How does a small helical protein grip a surface where alanines and leucines offer only short, greasy handholds, with charges of both signs around them? That is the problem posed by this site on a bacterial nitrogenase-associated protein. Every structure described here, and every gain, loss or lack of change, is estimated by computation rather than measured.

Target sequence: MLVNFYEKPGCANNTRQRRLLEAAGCRVLAHDLLSEPWTAERLRAFFGDRPVAQWLNPAAPRVKSGAVRPQTLDAATALALLLAEPLLIRRPLIEVAGWRTVGFDAAELERQLGVRFASAAPDGCSRR

Starting binder: MKTDREKAREQFENLDLDLLKKVLRATQIYRRGKREEGTITPAEERGYQTYISVLRQLIREKRRKLAQ

Here is the predicted structure of the unmutated complex.
């Protein structure tokens, strides 16, 4: 199963998520989200019927500073912002055989892809 | 009740000059693409005109503050 995975290169979380997909038997094709030649239509297709505020990366500096307030945005404004500054795009974006989503929801991905992710055990002593 | 222009201004007013310029460019490119596809409605065209007008006004305002 081929998974198109749009990530921020060097992001530890995106790397871990990609490895989870690979360990589950998926072939992952990684794309650099920040340099992808997005159109508004292509990008919009990943968000589905999610509220606009959920399209944005809450950890992005402009969101943390309050310069961008996701709860105040309409769809057109949000898309213009995401195209202007791709770091604002919530990560990862995932596409599989025409199905598209945003974020790494393990339960949803297991269900949609028909796979089971390996349990990630903490590095500490969480035995017994 | 806020007008369409007031709503647009609230979404952009806290952005710095550099981001406002990028958002203006992105809005113009998207509008152009919709026109070329023939998929733009009159309501959408009015909406883009409002966003572009507000973005240009905010850019002028921030340029004046920097020149002081």
């Amino acid at each position: 199963m081929l998974v198109n995975f749009y990530e921020k290169p060097g992001c530890a979380n995106n790397t871990r998520q990609r490895r989870l997909l690979e360990a589950a038997g998926c072939r992952v094709l990684a794309h650099d989200l920040l340099s992808e030649p997005w159109t508004a239509e292509r990008l919009r297709a990943f968000f589905g019927d999610r509220p606009v505020a959920q399209w944005l990366n809450p950890a992005a500096p402009r969101v943390k500073s309050g310069a961008v307030r996701p709860q105040t945005l309409d769809a057109a404004t949000a898309l213009a912002l995401l195209l202007a500054e791709p770091l604002l795009i919530r990560r990862p974006l995932i596409e599989v055989a025409g199905w598209r989503t945003v974020g790494f929801d393990a339960a949803e991905l297991e269900r949609q892809l028909g796979v089971r992710f390996a349990s990630a055990a903490p590095d500490g002593c969480s035995r017994r | 009740m806020k007008t369409d222009r007031e709503k647009a201004r609230e979404q952009f007013e806290n952005l710095d000059l550099d981001l406002l310029k990028k958002v203006l460019r992105a809005t113009q490119i998207y509008r152009r693409g919709k026109r070329e596809e023939g998929t733009i409605t009159p309501a959408e065209e009015r909406g883009y005109q409002t966003y572009i007008s507000v973005l240009r006004q905010l850019i002028r305002e921030k340029r004046r503050k920097l020149a002081q």

Each mutant is compared with the parent sequence, meaning the best design up to that point.

## Leu19Glu

Problem: What happens when Leu19, early in the binder's second helix, becomes glutamate?

Solution: The mutant is predicted to bind far worse. Leu19 rests against the target's Arg62, whereas the mutant cannot be placed reliably on the target. An acid beside arginine looks attractive, but the leucine probably provides nonpolar contact with the arginine's hydrocarbon stem.

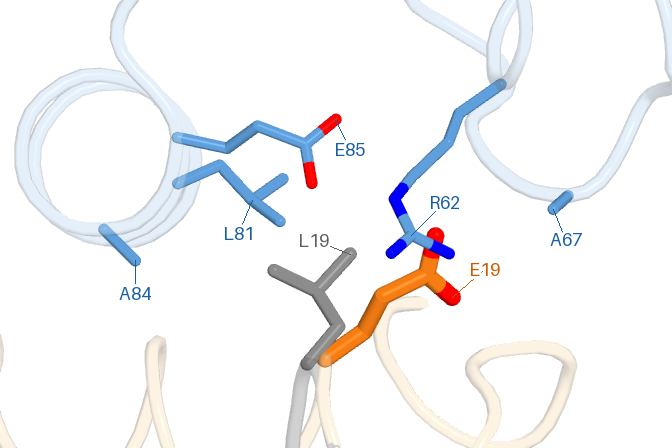
Leu19Glu is laid onto the parent's pose near target Arg62, Leu81 and Glu85, with the old side chain gray, the new one orange and target residues blue. Dashes in these pictures mark polar contacts in a single prediction; the text follows the consensus of the predictions, so the two can differ.

## Lys22Arg

Problem: Does exchanging one base for another in the second helix, Lys22Arg, matter?

Solution: The mutation is computed to be favorable and joins the parent sequence. Lysine only touches the target's Ala84. Arginine keeps that contact, hydrogen-bonds to the Ala84 backbone and forms a salt bridge with target Glu85. These gains apparently outweigh its closeness to the target's positive Arg62.

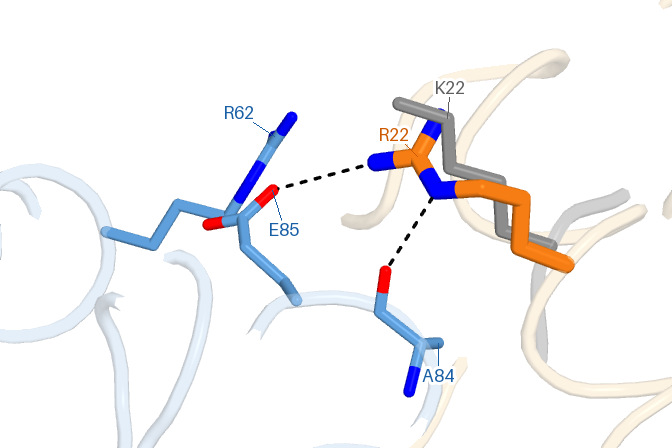
Lys22Arg is shown with target Arg62, Ala84 and Glu85.

## Gln11Arg

Problem: How does an arginine fare in the first helix, as Gln11Arg?

Solution: Predicted binding is about the same, so Gln11 stays. Glutamine lies against target Leu73 and Thr77, hydrogen-bonding to Thr77 and the Asp74 backbone. Arginine keeps the Leu73 contact but trades the rest for a salt bridge with Asp74 and a hydrogen bond to the Thr72 backbone, seemingly an even exchange.

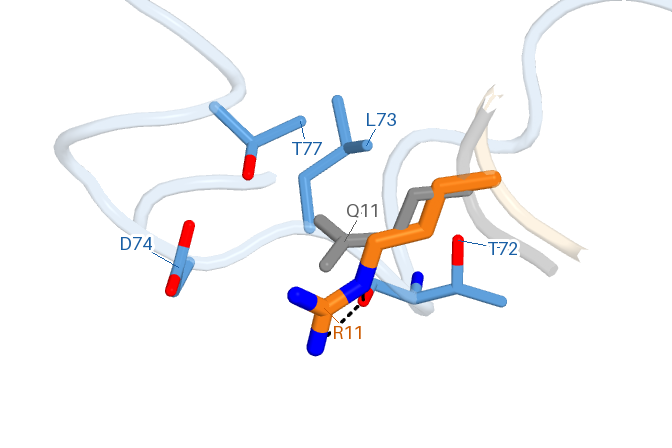
Gln11Arg is shown with target Thr72, Leu73, Asp74 and Thr77.

## Phe12Lys

Problem: What follows when Phe12Lys replaces a ring in the first helix with a flexible, charged chain?

Solution: This is a far poorer predicted binder. Phe12 sits against the target's Thr77, and with lysine no dependable binding arrangement emerges. The ring likely covers the threonine's methyl group in a way lysine cannot.

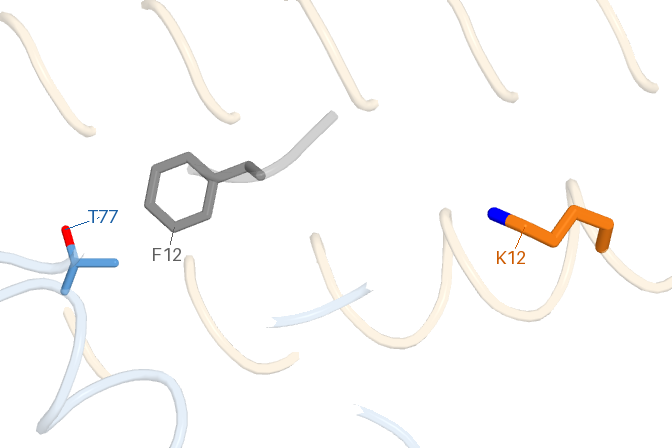
Phe12Lys is laid onto the parent's pose beside target Thr77.

## Tyr51Glu

Problem: What does Tyr51Glu do in the binder's third helix?

Solution: It is computed to be strongly unfavorable. Tyr51 touches and hydrogen-bonds to the target's Asp74, while the mutant's placement is uncertain. Glutamate would bring a negative charge toward that aspartate, so repulsion is a plausible cause.

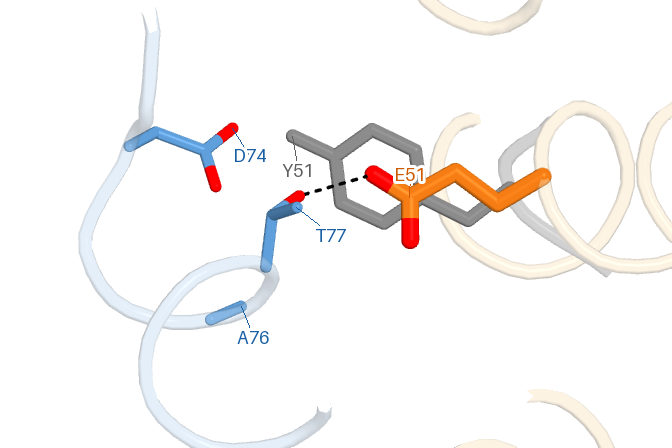
Tyr51Glu is shown with target Asp74, Ala76 and Thr77.

## Asn14Trp

Problem: How does the loop between the binder's first two helices respond to Asn14Trp?

Solution: The mutant is predicted to bind much worse. Asn14 nestles against Ala67 in a target loop, but tryptophan yields no convincing complex. Its bulky indole may not fit where the two loops meet.

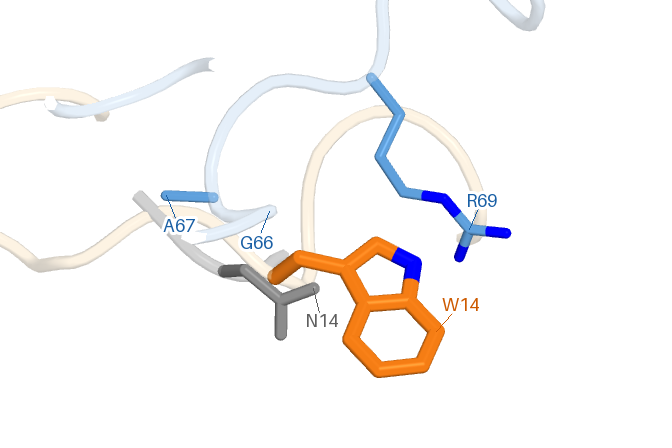
Asn14Trp is shown with target Gly66, Ala67 and Arg69.

## Glu37Lys

Problem: What comes of reversing a charge late in the second helix with Glu37Lys?

Solution: The result is a better predicted binder, which becomes the parent sequence. Glu37 sits close to the target's Glu41, acid against acid. Lysine forms a salt bridge with that same residue, presumably turning repulsion into attraction.

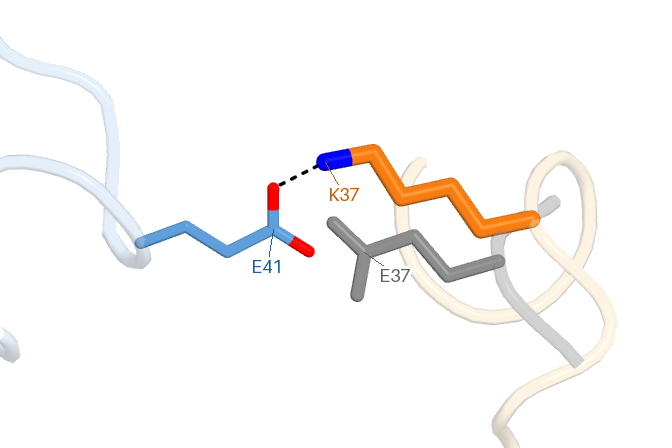
Glu37Lys is shown with target Glu41.

## Leu19Arg

Problem: Returning to binder position 19, what does a positive charge, Leu19Arg, do?

Solution: It is computed to be highly unfavorable. The parent's leucine meets target Arg62, whereas this mutant has no trustworthy placement. Like charges may repel, but since glutamate also fares badly, losing a nonpolar side chain better explains both results.

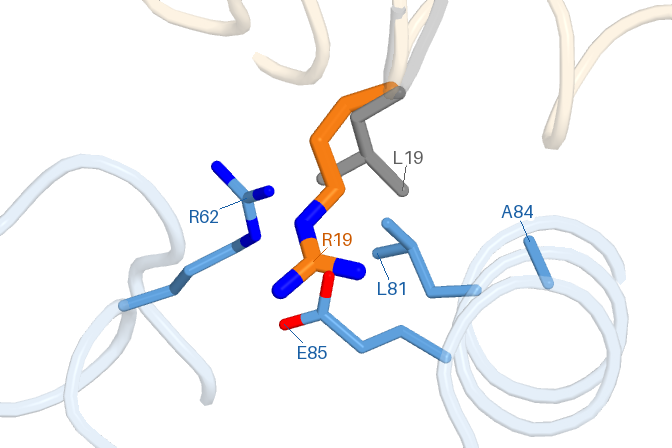
Leu19Arg is laid onto the parent's pose near target Arg62, Leu81, Ala84 and Glu85.

## Ala26Leu

Problem: What is the effect of more hydrocarbon midway along the second helix, through Ala26Leu?

Solution: The mutant is predicted to bind far worse. Ala26 fits against target Ala80. Leucine meets target Leu83 and Ala84 instead, and the binder's Tyr30 loses contact with target Leu79. The larger side chain probably wedges the helices apart.

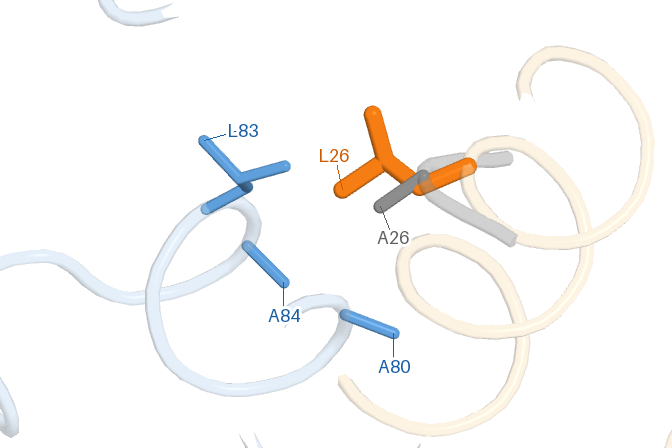
Ala26Leu is shown with target Ala80, Leu83 and Ala84.

## Tyr30Met

Problem: One helical turn farther along, how does Tyr30Met fare?

Solution: It gives a far better predicted binder and is carried forward. Tyrosine touches target Ala40 and Leu79. Methionine keeps both and also reaches Ala76, Ala80 and Leu83, while the binder's Tyr51 gains contact with target Ala76. A flexible, nonpolar chain seems to follow this patch more closely than a rigid ring.

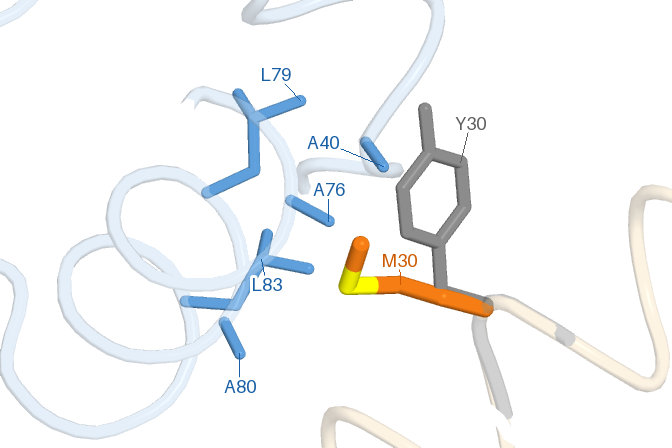
Tyr30Met is shown with target Ala40, Ala76, Leu79, Ala80 and Leu83.

## Tyr51Ser

Problem: What if Tyr51Ser puts a small, neutral residue in the third helix?

Solution: The mutation is computed to be roughly neutral, and Tyr51 stays. Serine gives up the hydrogen bond to target Asp74 and the contacts with Asp74 and Ala76, merely grazing Thr77. Tyrosine thus appears dispensable in this parent, suggesting that Tyr51Glu suffers mainly from its charge.

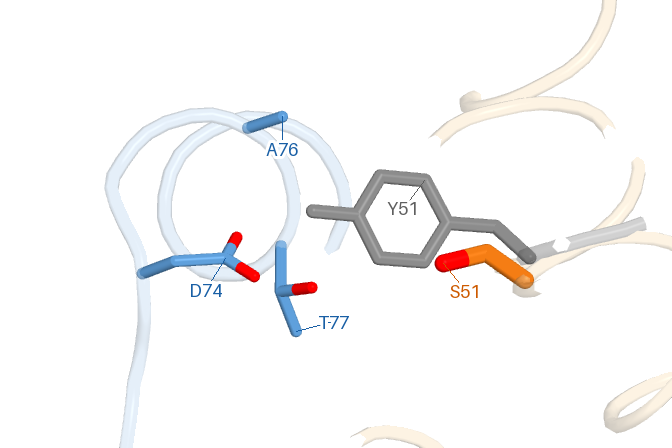
Tyr51Ser is shown with target Asp74, Ala76 and Thr77.

## Asn14Ser

Problem: What does shortening the loop's side chain with Asn14Ser do?

Solution: Predicted binding hardly changes, so Asn14 remains. Serine keeps the contact with target Ala67 and hydrogen-bonds to its backbone and to target Arg69, while the binder's Leu19 gains contact with target Leu81. The contacts do not explain why these additions bring no benefit.

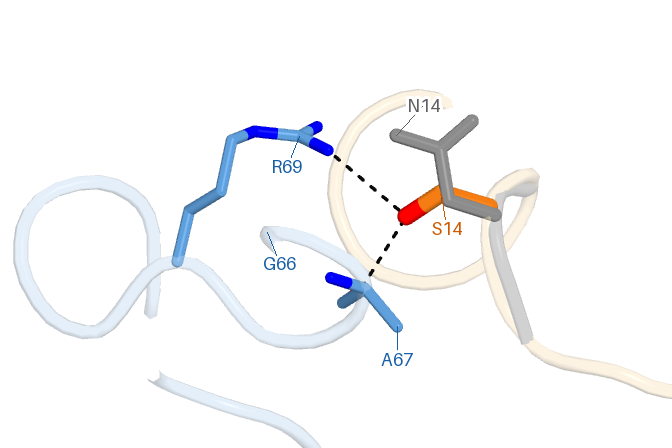
Asn14Ser is shown with target Gly66, Ala67 and Arg69.

## Glu13Arg

Problem: Does reversing a charge at the end of the first helix, Glu13Arg, make a difference?

Solution: The mutant is predicted to bind about equally well and is not kept. Glu13 only brushes the target's Arg69, and the new arginine makes no lasting contact, so charge probably counts for little here.

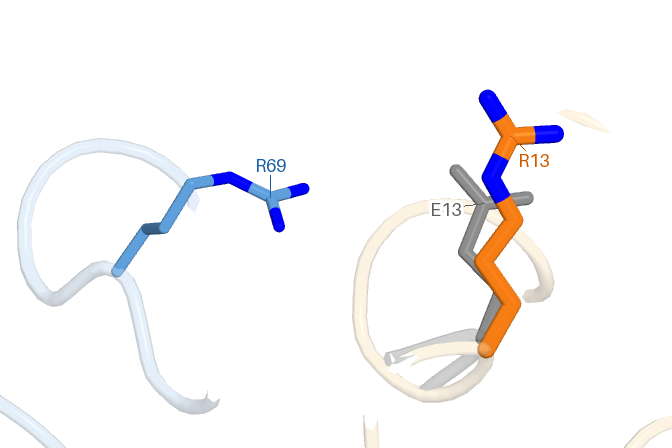
Glu13Arg is shown with target Arg69.

## Asp16Tyr

Problem: What happens when Asp16Tyr places a ring in the loop before the second helix?

Solution: This is a poorer predicted binder. Aspartate's salt bridge with target Arg62 gives way to simple contact with the tyrosine, and the binder's Leu19 loses its hold on Arg62. The charge pair may also position the arginine against that leucine.

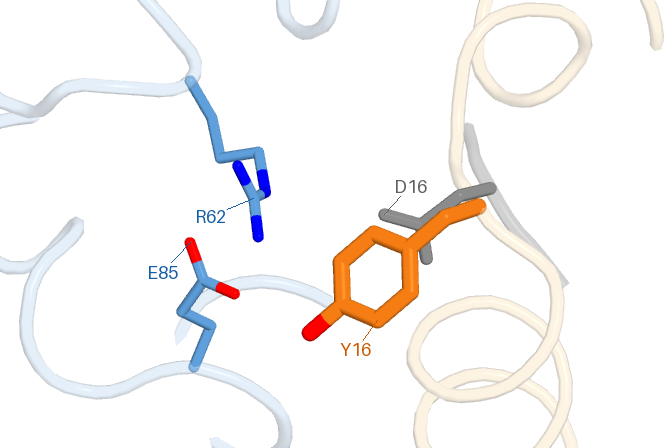
Asp16Tyr is shown with target Arg62 and Glu85.

## Glu13Tyr

Problem: How does an aromatic residue fare at the end of the first helix, as Glu13Tyr?

Solution: The computed effect is about neutral, and Glu13 stays. Tyrosine, like glutamate, only skims the target's Arg69, consistent with a position at the fringe of the interface.

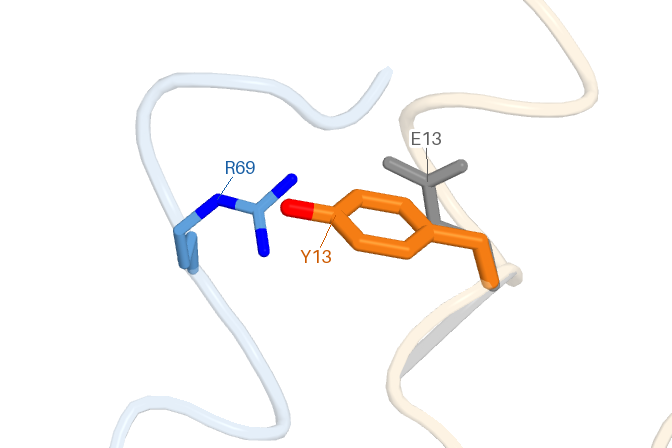
Glu13Tyr is shown with target Arg69.

## Thr27Phe

Problem: What does a large nonpolar group contribute in the second helix, through Thr27Phe?

Solution: The mutant is a comparable predicted binder, so Thr27 is retained. Threonine scarcely reaches target Ala80, whereas phenylalanine lies across Ala76, Thr77 and Ala80. Why the broader contact earns nothing is unclear.

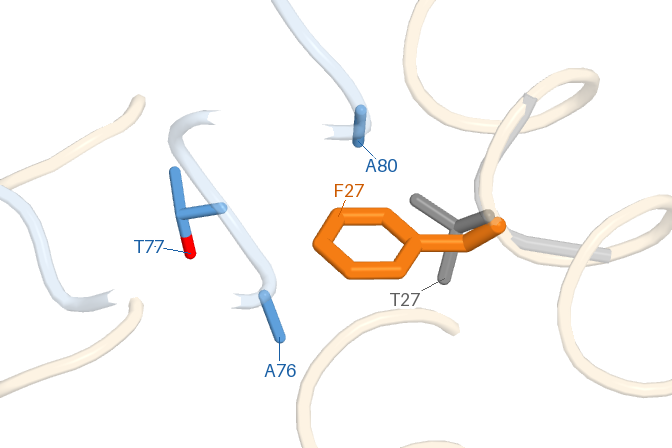
Thr27Phe is shown with target Ala76, Thr77 and Ala80.

## What the predictions favor

The best design carries Lys22Arg, Tyr30Met and Glu37Lys. It is predicted to bind far better than the starting binder, and its interface is modelled with confidence.

Final binder: MKTDREKAREQFENLDLDLLKRVLRATQIMRRGKREKGTITPAEERGYQTYISVLRQLIREKRRKLAQ

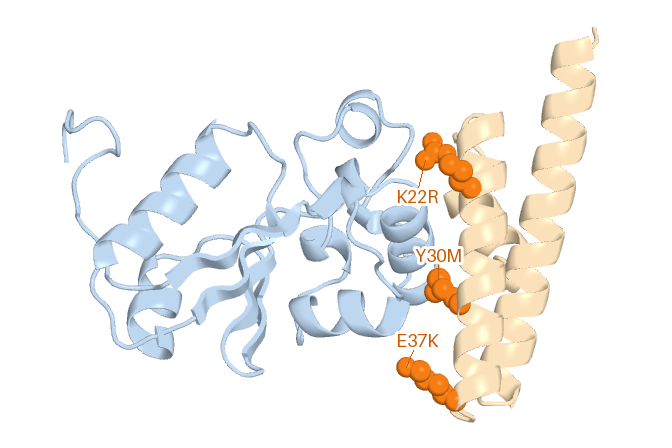
The final complex shows the target in pale blue and the binder in pale orange, with side chains that differ from the start as orange spheres.

At the center of the interface, the predictions favor nonpolar side chains of suitable size. The binder's flexible Met30 spreads over the target's alanines and leucines, small Ala26 leaves room for target Ala80, and Val23 meets target Leu81. The binder's Phe12 and Leu19 cover target Thr77 and Arg62, respectively.

Around that center, they favor complementary charges: an acid at binder position 16 for target Arg62, arginine at 22 for target Glu85 and the Ala84 backbone, and lysine at 37 for target Glu41. Binder position 11 accepts glutamine or arginine as a hydrogen-bonding partner, position 14 suits a compact polar residue, and positions 13 and 27 tolerate the replacements tried.

The changes to avoid in the binder, by these predictions, are charge at 19, lysine at 12, an acid at 51, bulk at 14 or 26, and loss of the salt bridge at 16.